# Substitutions in a minibinder against human Hikeshi

The target was human protein Hikeshi (HIKESHI).

Target sequence: MFGCLVAGRLVQTAAQQVAEDKFVFDLPDYESINHVVVFMLGTIPFPEGMGGSVYFSYPDSNGMPVWQLLGFVTNGKPSAIFKISGLKSGEGSQHPFGAMNIVRTPSVAQIGISVELLDSMAQQTPVGNAAVSSVDSFTQFTQKMLDNFYNFASSFAVSQAQMTPSPSEMFIPANVVLKWYENFQRRLAQNPLFW

Starting binder: SPIQEEFEELMERAEWYFEWAERYYELGDKEYALLYFEFAARIFRKAAELAKKNNDPESYKEAIEYAEEAQKYAEEIQKELEK

This is the structural model for those sequences.
Amino acid sequence: MFGCLVAGRLVQTAAQQVAEDKFVFDLPDYESINHVVVFMLGTIPFPEGMGGSVYFSYPDSNGMPVWQLLGFVTNGKPSAIFKISGLKSGEGSQHPFGAMNIVRTPSVAQIGISVELLDSMAQQTPVGNAAVSSVDSFTQFTQKMLDNFYNFASSFAVSQAQMTPSPSEMFIPANVVLKWYENFQRRLAQNPLFW
Amino acid sequence: SPIQEEFEELMERAEWYFEWAERYYELGDKEYALLYFEFAARIFRKAAELAKKNNDPESYKEAIEYAEEAQKYAEEIQKELEK
Repeated sequence: MFGCLVAGRLVQTAAQQVAEDKFVFDLPDYESINHVVVFMLGTIPFPEGMGGSVYFSYPDSNGMPVWQLLGFVTNGKPSAIFKISGLKSGEGSQHPFGAMNIVRTPSVAQIGISVELLDSMAQQTPVGNAAVSSVDSFTQFTQKMLDNFYNFASSFAVSQAQMTPSPSEMFIPANVVLKWYENFQRRLAQNPLFW
Repeated sequence: SPIQEEFEELMERAEWYFEWAERYYELGDKEYALLYFEFAARIFRKAAELAKKNNDPESYKEAIEYAEEAQKYAEEIQKELEK
């Protein structure tokens, strides 16, 4: 249902579902992370009148989780970029994960997504200015996501000597991925908002 | 009073969403602007209902006027997004 992306890392699409309406992604080495992208995966929308509250959690000095509301994703805003650098000293928010046994390593931060009524989502404000304008930050994260996708896809390229054609299989030459990647980068450089 | 404190908290939270909605709109993030104007409108209406229950017509009028303004911006942005 959801994806989570950090620049320079593989996209996460397999959230830990900790309740019917609650999803968690682990963020190891969280001190090196400045921004995180949360987005809806697939074509299934939120039910009408509902959306997703996005929380960041890290262990305090006692190893207890501190949860902070970053912002939201909804059918009308299906992806959002959140700045998480500097949040480790912030005050906690009220959150819906405290009554749950969420298994996690003490040195690992988490992104929590709680599917809620829009009225419930409006009961508190996000910490600081965690949500970022998508224009400049999106261009930077898009380039890093494309680098990650290109590296991933290229690892599956096969040489002509390794190809064994099958009637049910289709192959894409690795240079097509490179050409598309270079064209997309050029378009972003000319107009960061073309998307 | 507790009721007046609750009203002021709701108005402050709604204004926070309203002001950030304006900033997101100026930055071109119309989708987040729409979401935050809708949140502001919901909270302003909640504040207005509290003022009505407290027999405070001046606070009611203030909150309703802000709620209607926020909803108008949301409706205008929604039309922009449908184009």

All structures and effects here were computed rather than measured, with each outcome resting on a model's rating of the predicted interface.

## The aromatic face over target F72

Round 1 changed the binder's W to T at position 20, L to Y at 27 and Y to L at 36. W20 had rested on target N129, L27 had grazed target S133 and V135, and Y36 had lain against target F72. The set was expected to hurt badly. The model could no longer place the binder reliably. Removing two large rings probably cost packing, though no single substitution could be blamed.

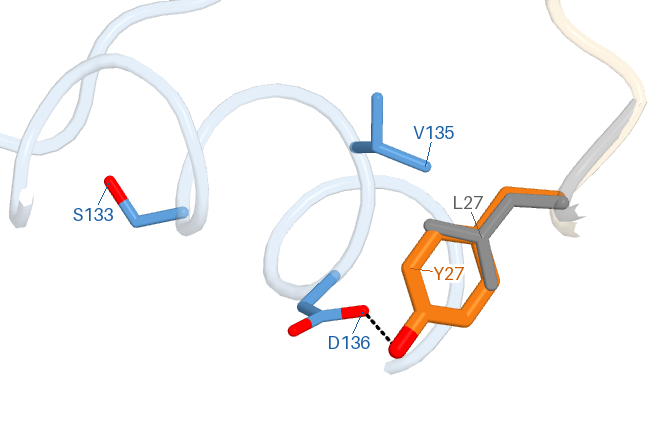
L to Y at binder position 27, with the old side chain gray, the new one orange, and target S133, V135 and D136 blue. Here and below, any dashes link polar atoms that lie close in one sampled model; the text counts only contacts that most of the models share.

Round 2, again from the start, changed E to S at position 31, Y to E at 32 and F to L at 39. E31 had touched target G76 and K77. Y32 had hydrogen-bonded to the target's F72 backbone and met its K77, A80 and A131, while F39 had covered target F72, L118, M121 and A122. This too was expected to hurt severely. No dependable binding arrangement emerged, plausibly because glutamate and leucine covered this largely nonpolar surface less well than rings did.

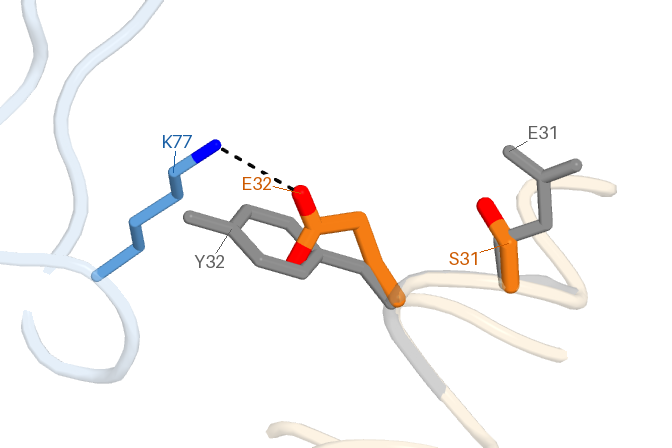
Y to E at binder position 32 and E to S at 31 near target K77, with the old binder overlaid on the new pose.

Round 3 changed E to K at position 9, R to K at 23, Y to F at 36 and I to V at 43. The first two had lacked lasting target contacts, whereas Y36 had met target F72 and I43 target A122. The combination was expected to help greatly and became the running best. F36 and V43 kept those partners. Among other shifts, binder R13 traded a hydrogen bond to target A122's backbone for another to Q123, and binder Y17 reached A122. The smaller side chains may have let the helices settle differently, but none was tested alone.

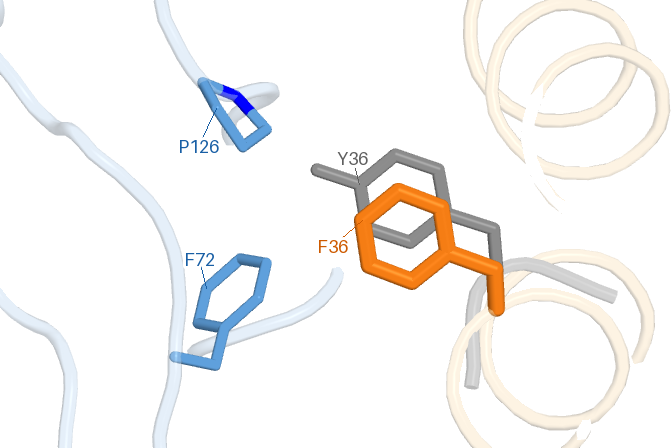
Y to F at binder position 36, beside target F72 and P126.

## Helix 1 along target A122 to P126

Round 4 changed only R to Y at position 13, where arginine had hydrogen-bonded to target Q123, backbone included, and leaned on Q123 and T125. The substitution was expected to hurt a great deal, and the binder's placement became uncertain. A rigid ring presumably could not reproduce arginine's flexible reach and multiple hydrogen-bond donors.

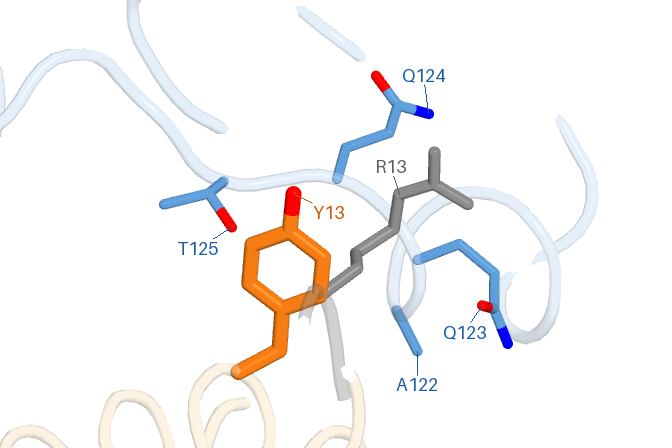
R to Y at binder position 13, with target A122 through T125.

Round 5 changed Y to H at position 17, K to R at 23 and F to Y at 36. Y17 had contacted target F72, A122, T125 and P126 and bonded to the Q124 backbone. F36 had touched target F72, and K23 nothing consistently. No real difference was expected, so the running best stood. H17 hydrogen-bonded to the target's A122 and Q124 backbones, perhaps offsetting the lost packing.

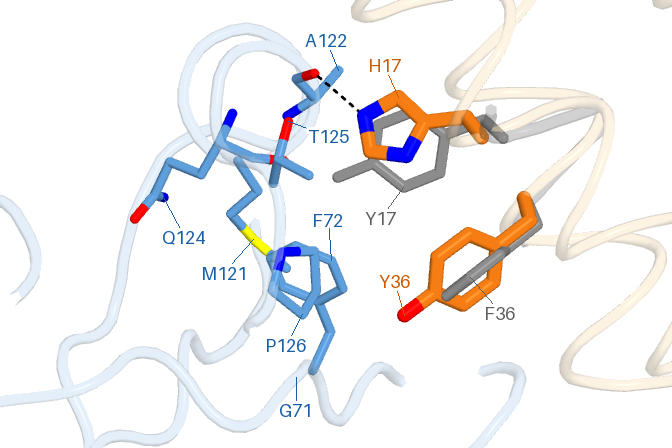
Y to H at binder position 17 and F to Y at 36, near target F72, A122 and Q124.

## Binder positions 27 and 36

Round 6 changed E to D at position 26 and L to W at 27, two helix 1 sites without stable target partners. The pair was expected neither to help nor to hurt, and was dropped. W27 reached target A131, V132 and S133, but binder R13 and K46 lost hydrogen bonds to target Q123, which may have cancelled the gain.

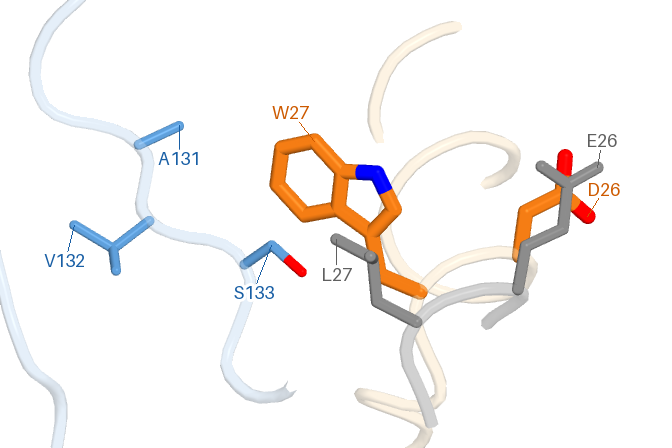
L to W at binder position 27 and E to D at 26, with target A131, V132 and S133.

Round 7 changed E to Q at position 19, which had no regular target contact, and F to Y at 36, which sat on target F72. The prediction hardly moved, and neither was kept. Y36 still met F72, suggesting that either ring served.

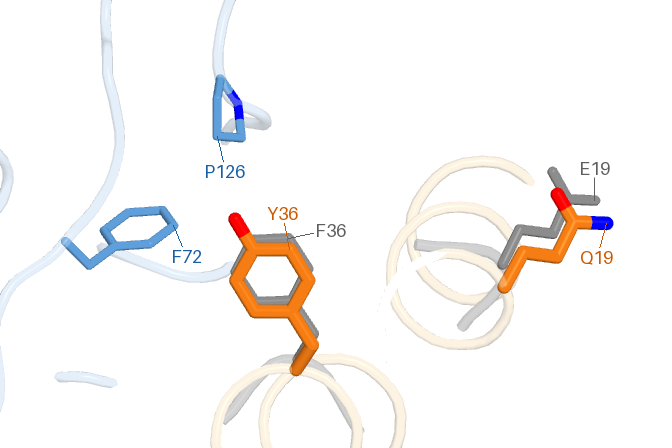
F to Y at binder position 36 and E to Q at 19, with target F72 and P126.

Round 8 paired L to W at position 27 with F to Y at 36. L27 had lacked a firm partner, and F36 had rested on target F72. Together they were expected to help, giving a new running best. W27 lay against target V132 and S133, Y36 kept F72, and binder Y32 gained target A80. The broad indole plausibly extended the interface. However, each substitution had appeared in neutral rounds, and the same Q123 bonds disappeared as in round 6, so the contacts did not fully explain the gain.

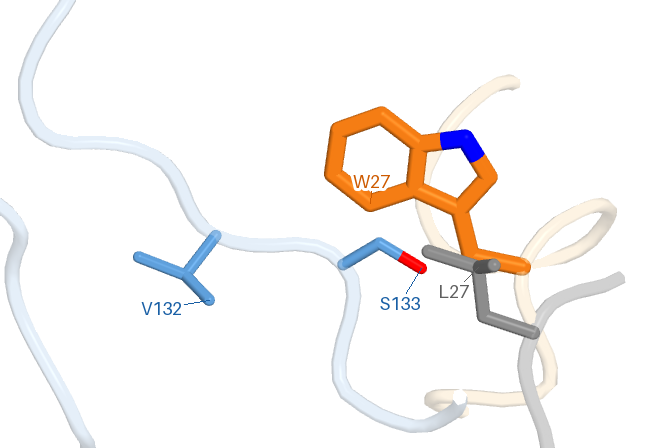
L to W at binder position 27, beside target V132 and S133.

## The target loops around P126 and G76

Round 9 changed L to M at position 10, W to Y at 16, Y to H at 17 and K to R at 23. W16 had covered target T125 and P126, and Y17 had retained the contacts listed in round 5. L10 and K23 had no persistent partners. The expected effect was negligible, and the set was left behind. Y16 hydrogen-bonded to the target backbone at P126 and G128, and H17 at A122 and Q124, while both touched T125. Polar bonds apparently replaced packing about evenly.

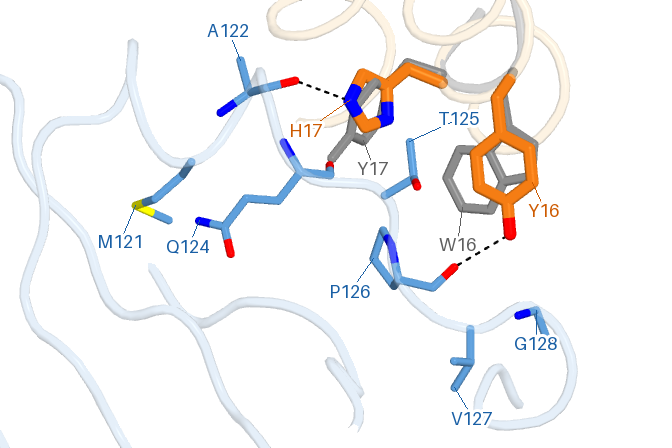
Y to H at binder position 17 and W to Y at 16, with target A122 and Q124 through G128.

Round 10 repeated W to Y at position 16 and Y to H at 17, adding E to D at 26, E to S at 31 and I to K at 64. The rings began with the same contacts, E31 had touched target G76 and K77, and E26 and I64 had no settled partners. These were expected to help slightly, and all five entered the running best. Y16 and H17 bonded as in round 9, while S31 hydrogen-bonded to the target's G76 backbone. Exposed loop backbone suits such polar groups, but the source of the small gain remained unclear.

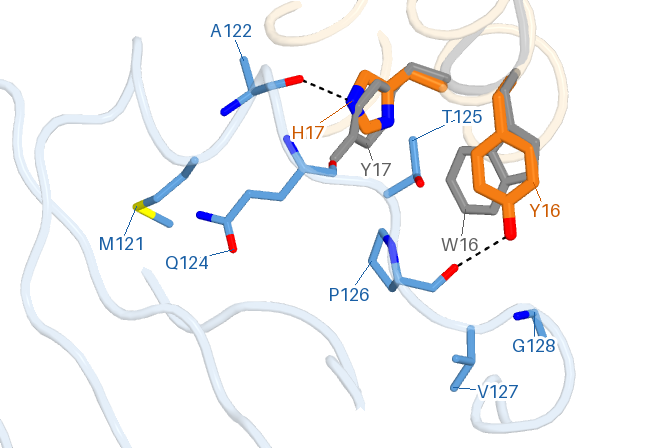
Y to H at binder position 17 and W to Y at 16, near target A122, Q124, P126 and G128.

Round 11 changed L to M at position 10, K to R at 23 and S to E at 31. L10 had brushed target Q123, K23 had no fixed partner, and S31 had bonded to target G76 and touched K77. Predicted binding stayed about level, leaving the running best in place. E31 lay against both loop residues without the hydrogen bond, which suggested that bond mattered little.

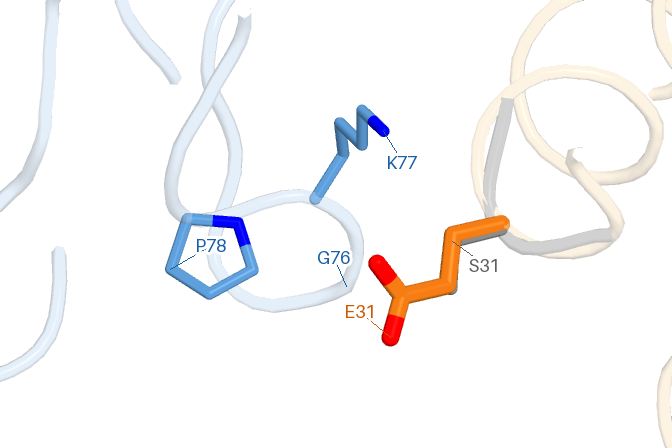
S to E at binder position 31, with target G76, K77 and P78.

Round 12 changed Y to K at position 16, where tyrosine had rested on target T125 and bonded to the P126 and G128 backbones. Lysine was expected to hurt slightly and was not retained. It only skimmed T125, and binder H17 lost that contact. The flexible chain likely held the loop less well than a ring with a well-placed hydroxyl.

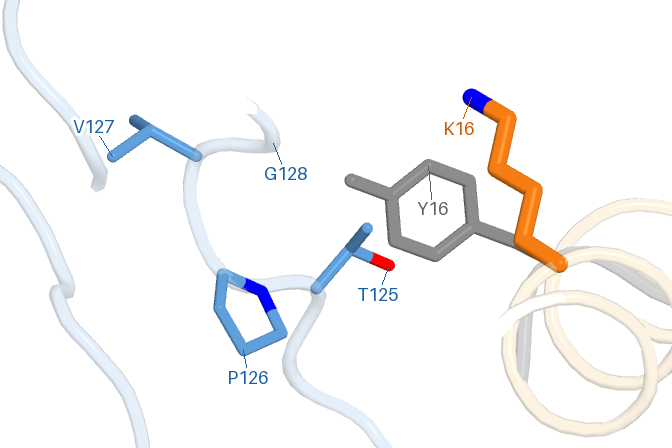
Y to K at binder position 16, with target T125 through G128.

## The periphery and the middle of helix 1

Round 13 changed L to M at position 10, K to R at 23 and R to K at 45. Their only noted contact had been L10's faint one with target Q123. Little change was expected, and the running best remained. None of the new residues engaged the target consistently, probably explaining why these conservative swaps were tolerated.

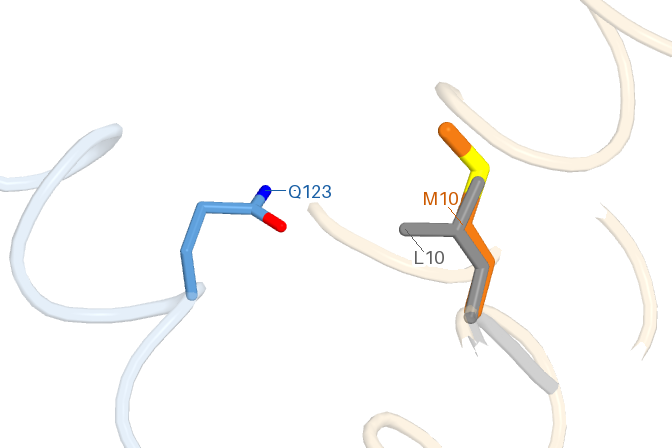
L to M at binder position 10, near target Q123.

Round 14 changed Y to S at position 16 and H to Y at 17. Both old rings had touched target T125 and bonded to nearby target backbone. This pair was expected to hurt and was discarded. S16 made no lasting contact, although Y17 bonded to the target's M121, A122 and Q124 backbones and met A122 and P126. Since tyrosine had served at 17 earlier, serine's short reach was the likelier cause, though it was not isolated.

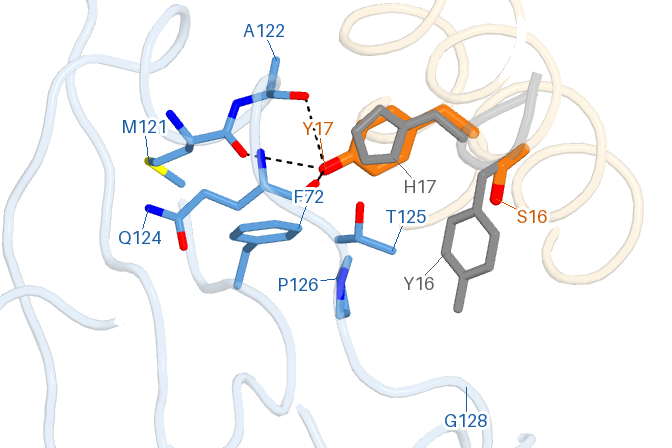
H to Y at binder position 17 and Y to S at 16, with target M121, A122, Q124, P126 and G128.

## The whole interface

The best design overall came from round 10, with a predicted interface far better than the starting one.

Final binder: SPIQEEFEKLMERAEYHFEWAEKYYDWGDKSYALLYFEFAARVFRKAAELAKKNNDPESYKEAKEYAEEAQKYAEEIQKELEK

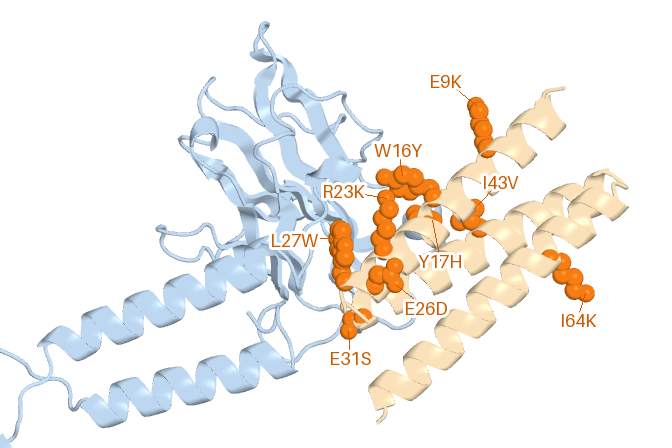
The final complex, with the target pale blue, the binder pale orange and side chains that differ from the start as orange spheres.

The predictions favored a nonpolar face on binder helix 2: Y32, L35, Y36 and F39 around target F72, with V43 on target A122. Flanking salt bridges joined binder D29 to target K77 and binder R42 to target D119, though neither was tested. Position 31 accepted serine or glutamate.

On helix 1, they favored arginine at 13 for target Q123, and rings along the adjoining target loop, with W or Y at 16 and Y or H at 17. Binder W20 and W27 extended coverage toward target A131 to S133, with W27 expected to help when paired with Y36.

They argued against tyrosine at 13 and, less strongly, against losing the ring at 16. Sets that removed the rings at 20 and 36, or at 32 and 39, were strongly disfavored, while conservative peripheral swaps alone offered little.